Q: The target is a putative adenylate kinase from unclassified Candidatus Bathyarchaeota. Its sequence: MVFVVVTGTPGVGKTVFSKALAKALGFKYLDVGEFCVKEGYVVGYDEERGSYIADTDRLKERLKRLKDGDYVLDGHISHLAAPPHLVRLVYVLRCHPEVLRKRLEARGYPPGKVHENVMAEVLDVCLVEALELHDGKVCELDSTGKDVEKLVSEALAVYHGESKPKTGVVDWVSQLQQEGLLEKYLKG

The starting 91-residue minibinder: NDGMNPELREAALDELAKVMSDLQDKFAREGLANYAEDARAYVAGMRAILLALAETDEEREAVEELSELVAELIISPFEGQWFRFGASDFN

Predicted complex (target, then binder):
């Protein structure tokens, strides 16, 4: 039994990519957030963030009992919930912070939640967490301006050993500074 | 609009980029275990440098407000053991 983890900040395009990747690999698809709610592993609600609080230890033990096939795990907490010894690869999707901002605003997120998630992308939060938990298995993919077929092709090349997984493929702080956009973050 | 003269504002942008870069470098070496402590220390360094450049009480107040904003911006994604999993995060 093997897990392929797809993670990244909310809004980077994980779900479209995850479903296409699962189809290409012949794997089952699992939305980790929906699964967490369905299985009853939500232990609280963070009102300041508008976010559910997951019991990742219980979720991890539950995922170990999925023995009916191989899964693509989709969600921005997937790298935290996946049992590391069952993980084949972790794909961390990245997206330019201003593209991400527009998508999160279009979803109707409150400004504070938009800002928090954009900042998490700028500061590499998901990437750093994935590397800490799954070192040696992390593949970073920049989704900015790419269609899903190209991203899946890149992912498959890594999965099948035709390319090496790469990290450090973006530097958003430097790019925002070069683009004159970093000042937006000083204004709140 | 931010209470800073142009030279102080340019320094603030440079220090912000440096704080973020220094944190990213430290994460690569040591992981996330001390993130909040490290973030506070780097922001305190930024604050000290900018206060040394501030010339008016208005500018010093702006540096204090900026330092608090930057600390909140870079620490809040990592606070606690909570997952960033909102009600509207389902597809």

What is the site like?

A: It is mostly helical, with hydrophobic patches among charged residues, plus some strands and loops. Every structure and outcome here reflects a computational prediction, not a laboratory measurement. Each candidate is compared with the parent sequence, the best design so far, which changes only when a candidate beats it.

Q: Binder Asn91, in a loop, has no stable contact. How would methionine in its place change the interaction?

A: It likely wouldn't, by prediction. Methionine finds no lasting partner either, though binder Ser88 gains a hydrogen bond to target Tyr109.

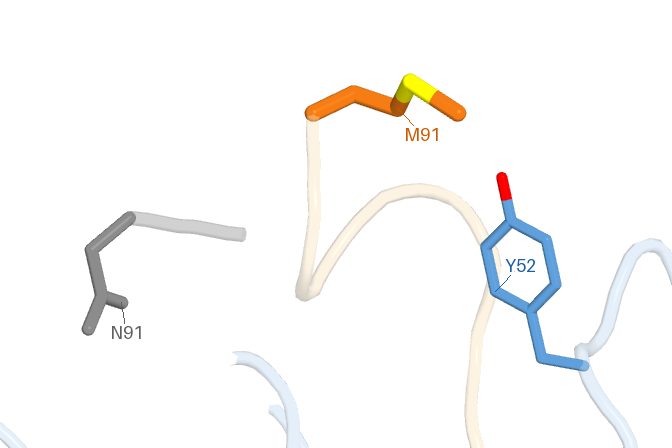
Methionine (orange) in place of Asn91 (gray), with target Tyr52 (blue). These views use one predicted model apiece and draw its polar contacts as dashes; the discussion ignores those that don't recur across predictions.

Q: Binder Arg9, in helix 1, grazes target Glu183. With aspartate in its place, is the binder less sticky?

A: Yes, it is predicted to be, and no reliable pose emerges. Aspartate may repel the glutamate.

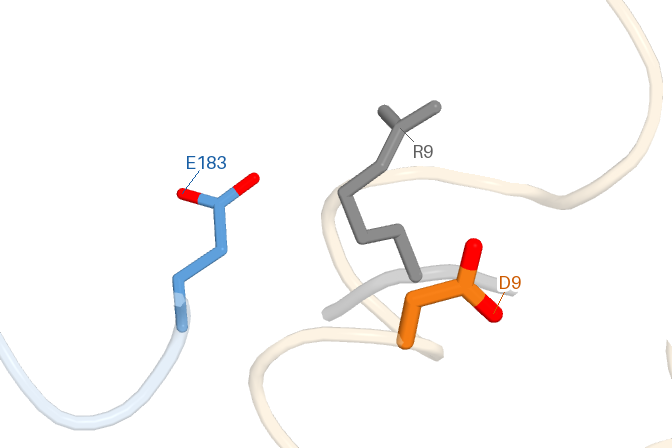
Aspartate in place of Arg9, with target Glu183.

Q: Take tyrosine in place of Leu13, which rests against target Glu183 and Leu186, and methionine in place of helix 2's Tyr35, which brushes target Leu123. Is binding better?

A: No, predicted binding is worse, and the pose is uncertain. Tyrosine may crowd helix 1's contact, but either mutation could be responsible.

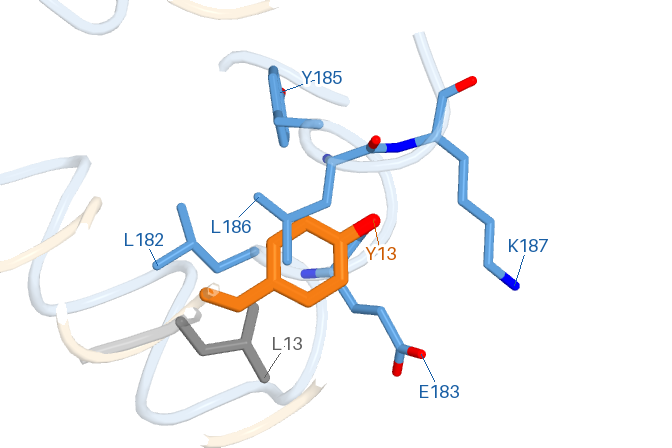
Tyrosine in place of Leu13, with target Leu182, Glu183 and Leu186.

Q: Binder Gln24 hydrogen-bonds to target Asp124 and Val122's backbone, while binder Leu66, in helix 3, meets target Leu186. Is tyrosine in place of Gln24, with valine in place of Leu66, bad news?

A: Yes, modelled binding suffers, with no dependable pose. Lost hydrogen bonds or valine's shorter reach could explain it.

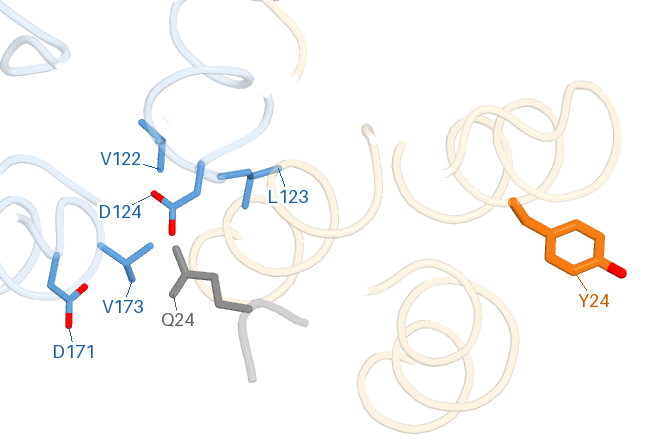
Tyrosine in place of Gln24, with target Val122 and Asp124.

Q: Binder Phe78, in helix 3, contacts target Val125, and the binder's loop residue Phe85 lies against target Gly33, Tyr52 and His76. What is the net effect of valine in place of each?

A: A predicted net loss, with the pose unresolved. Valine probably cannot fill a ring's space, though neither mutation is isolated.

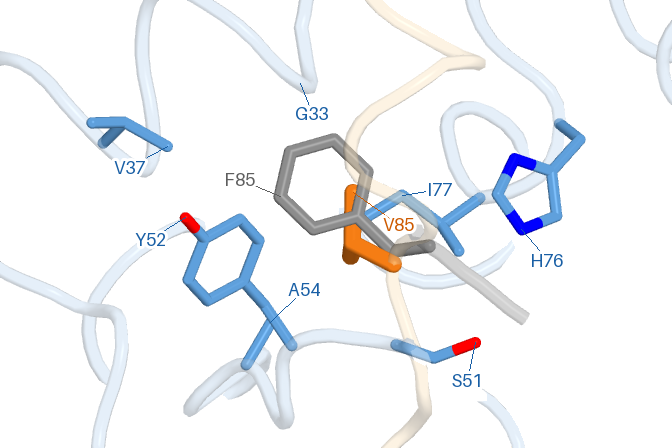
Valine in place of Phe85, with target Gly33, Tyr52 and His76.

Q: Binder Met20, in helix 1, nestles against target Met119, Leu123 and Val173. Would isoleucine in its place bind better or worse?

A: About the same in the prediction, although an uncertain pose leaves doubt. A similarly sized hydrophobic side chain may suffice.

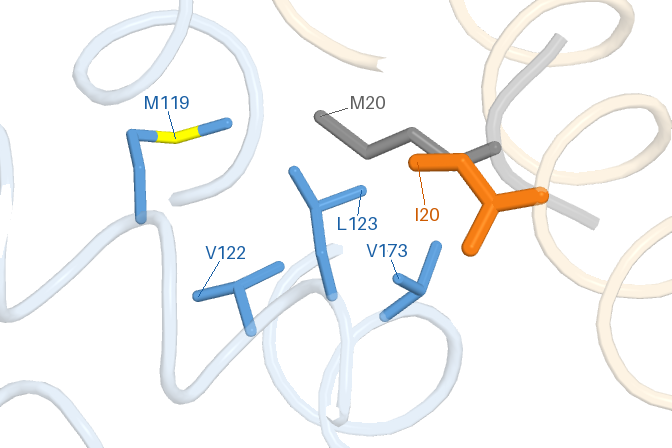
Isoleucine in place of Met20, with target Met119, Leu123 and Val173.

Q: Binder Leu16 touches target Leu182 and Leu186, and binder Leu32 touches target Val128 and Glu129. How would proline in place of Leu16, with methionine in place of Leu32, change the interaction?

A: It is expected to weaken, and no clear pose forms. Proline plausibly disrupts helix 1, but the loop methionine may contribute.

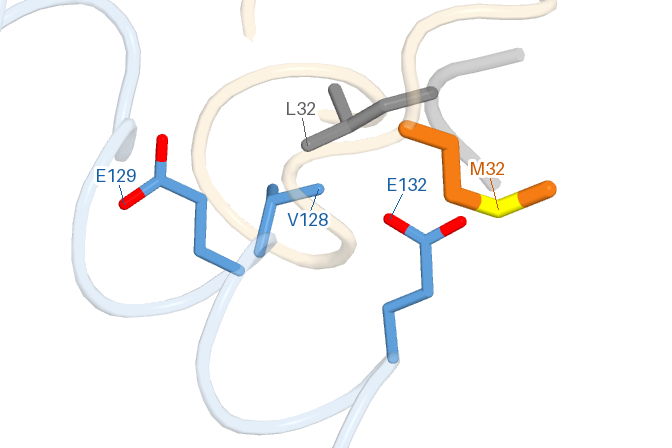
Methionine in place of Leu32, with target Val128, Glu129 and Glu132.

Q: With tryptophan in place of Met20, on that hydrophobic patch, and isoleucine in place of the unengaged Asn91, is the binder less sticky?

A: Yes, as modelled, and its placement is unreliable. Tryptophan may be too bulky, although the two effects aren't separated.

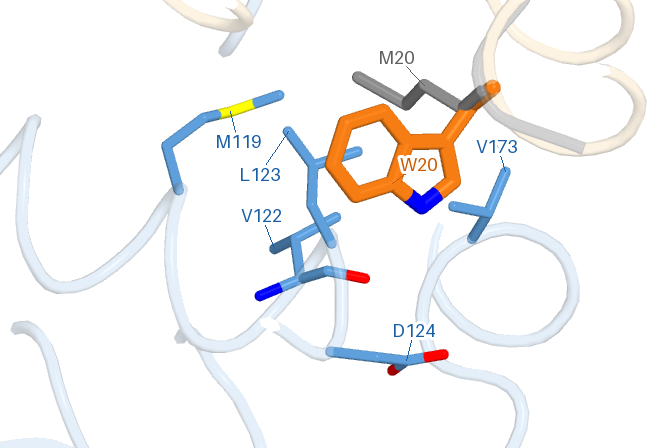
Tryptophan in place of Met20, with target Met119, Leu123 and Val173.

Q: Binder Pro77, in helix 3, skims target Arg49, Glu116 and Val125, and binder Ser88, in a loop, skims target Tyr109. Is binding better with valine in place of Pro77 and aspartate in place of Ser88?

A: Far better, the prediction says, and both enter the parent sequence. Valine settles against target Met119, Ala120 and Leu123, while aspartate contacts target Tyr109 and forms a salt bridge with target Lys113. Binder Phe83 also gains a backbone hydrogen bond to target Ala54. Hydrophobic burial, a more regular helix and charge pairing could all contribute.

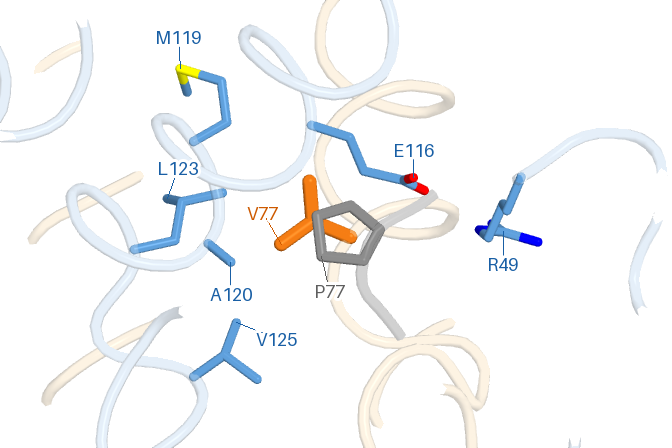
Valine in place of Pro77, with target Met119, Ala120 and Leu123.

Q: Binder Ile74, in helix 3, now only brushes target Leu123. Is valine in its place bad news?

A: No, it is predicted to be neutral. Valine's contact is equally marginal, so the missing carbon probably matters little.

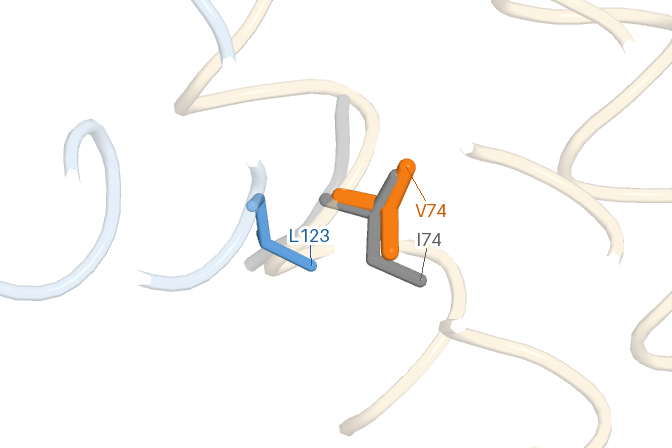
Valine in place of Ile74, with target Leu123.

Q: In the binder's last loop, Phe83 has that backbone bond, and Phe90 lies against target Gly33, Glu34 and Val37. What is the net effect of isoleucine in place of Phe83 and lysine in place of Phe90?

A: No net effect is predicted. Isoleucine keeps the bond and touches target Ile53, while lysine forms a salt bridge with target Asp31, perhaps offsetting the lost ring.

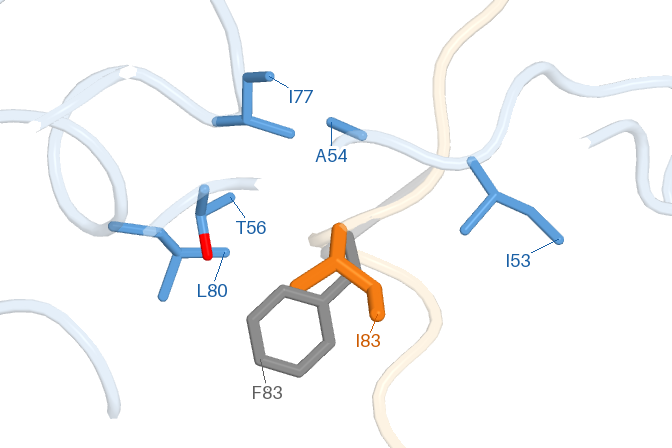
Isoleucine in place of Phe83, with target Ile53 and Ala54.

Q: Binder Phe78 now sits against target Leu123 and Val125. Would tryptophan in its place bind better or worse?

A: Worse, as computed. Tryptophan contacts target Val125 and Val128, while binder Phe27 loses its hold on the latter, suggesting that the larger ring displaces a neighbour.

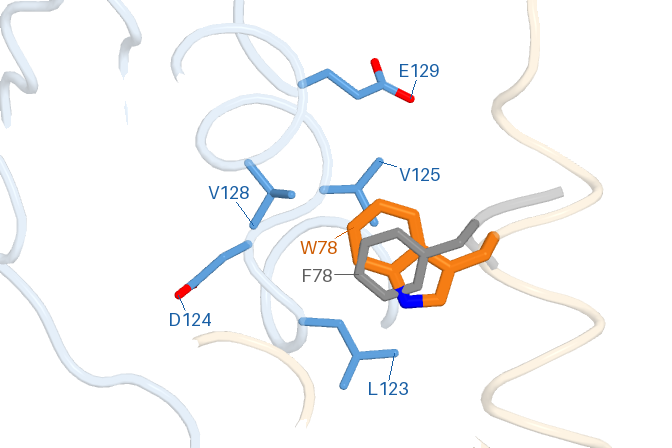
Tryptophan in place of Phe78, with target Leu123, Val125 and Val128.

Q: Binder Ser21, in helix 1, hardly reaches target Val173. How would lysine in its place change the interaction?

A: It is predicted to strengthen it, so lysine is carried forward. It lies along target Val173, forms a salt bridge with target Asp171 and hydrogen-bonds to target Ser174. A long hydrocarbon stem with a positive tip seems to suit this mixed surface.

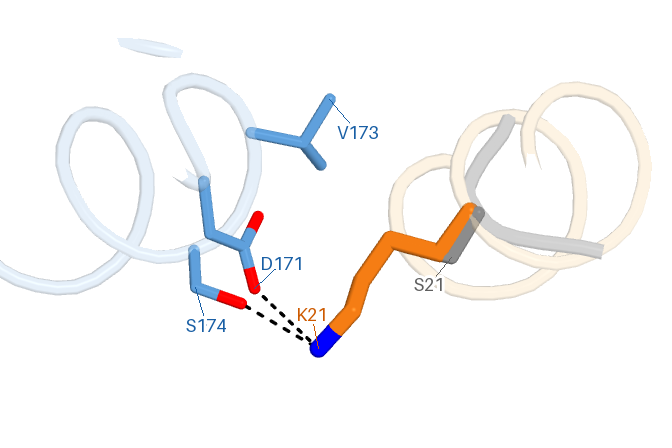
Lysine in place of Ser21, with target Asp171, Val173 and Ser174.

Q: Binder Asn1 has no stable partner, while binder Leu32 touches target Val128 and Glu129 and bonds through its backbone to target Glu132. Is binding better with methionine in place of Asn1 and threonine in place of Leu32?

A: Yes, predicted binding improves, and both are kept. Methionine rests on target Glu183 and bonds to it through the backbone, while threonine adds a side-chain hydrogen bond to target Glu132. Binder Asp2 no longer sits near the like-charged target Glu183, though binder Asp88 loses its salt bridge. New hydrogen bonds and less repulsion may explain the gain, but neither mutation can take sole credit.

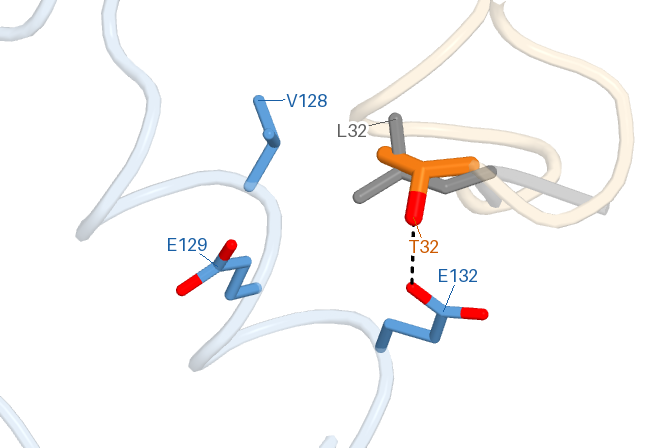
Threonine in place of Leu32, with target Val128, Glu129 and Glu132.

Q: Binder Gly31, in a loop, grazes target Glu132, and binder Phe90 covers target Asp31, Gly33, Glu34 and Val37. Would tyrosine in place of Gly31, with isoleucine in place of Phe90, bind better or worse?

A: Worse, in the model. Tyrosine engages target Glu132, and isoleucine touches target Gly33, Glu34 and Tyr52. Despite gains elsewhere, binder Thr32 loses its side-chain bond and binder Phe27 leaves target Val128, so tyrosine may disturb that loop, though its effect isn't isolated.

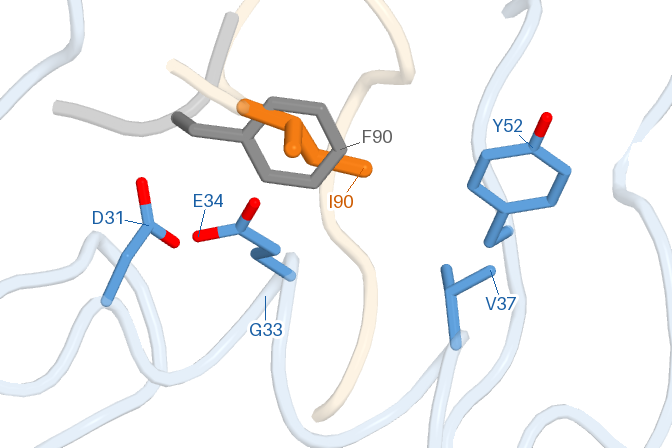
Isoleucine in place of Phe90, with target Gly33, Glu34 and Tyr52.

Q: Besides that packing, binder Phe90 bonds through its backbone to target Thr15. How would aspartate in its place change the interaction?

A: Little change is expected, so the parent sequence stands. The backbone bond survives without the packing, suggesting the ring is dispensable.

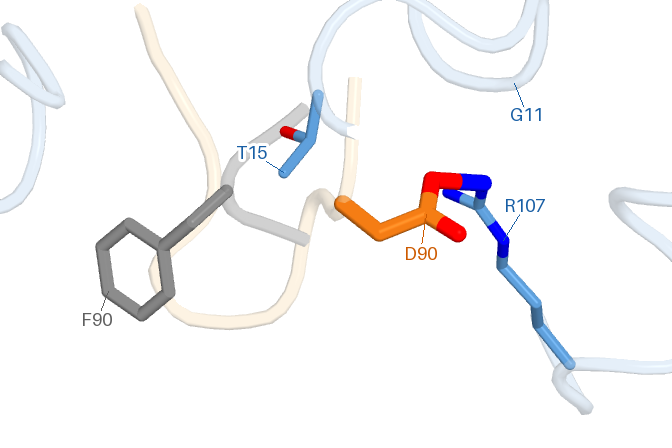
Aspartate in place of Phe90, with target Gly11, Thr15 and Arg107.

Q: Which design ranks best overall?

A: The one carrying Met1, Lys21, Thr32, Val77 and Asp88, predicted to bind far better than the start, with a confidently modelled interface: MDGMNPELREAALDELAKVMKDLQDKFAREGTANYAEDARAYVAGMRAILLALAETDEEREAVEELSELVAELIISVFEGQWFRFGADDFN

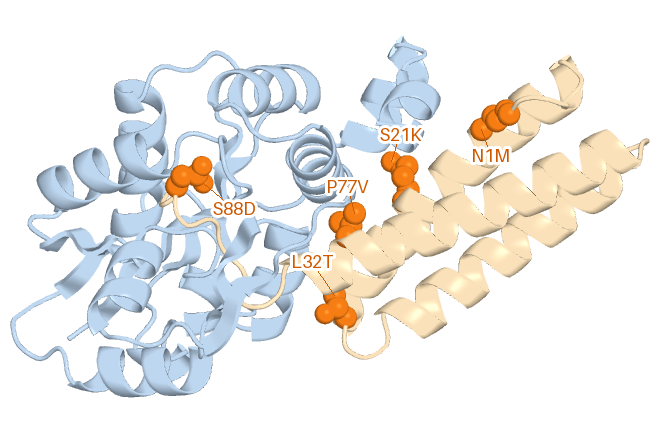
The final complex, with the target pale blue, the binder pale orange and side chains that differ from the start as orange spheres.

Q: What does this target want from a binder?

A: The predictions favor well-fitted hydrophobic side chains against the target's stretch from Met119 to Val128: binder Met20 or possibly isoleucine, Phe27, Val77 and Phe78. They also favor keeping binder Leu13 and Leu16 near target Leu182 and Glu183, and binder Phe85 against target Tyr52.

Around this core, they favor matched polar partners: binder Lys21 for target Asp171, binder Arg9 for target Glu183, binder Gln24 for the target's backbone and binder Thr32 for target Glu132. Much of this rests on paired mutations, so binder Val77 is best kept with Asp88, and Thr32 with Met1. Binder positions 74, 83, 90 and 91 appear to tolerate some change.

They disfavor aspartate at binder position 9 and tryptophan at 78 and, less certainly, proline within helix 1, valine at 78 or 85, and bulky rings at 13, 20, 24 or 31.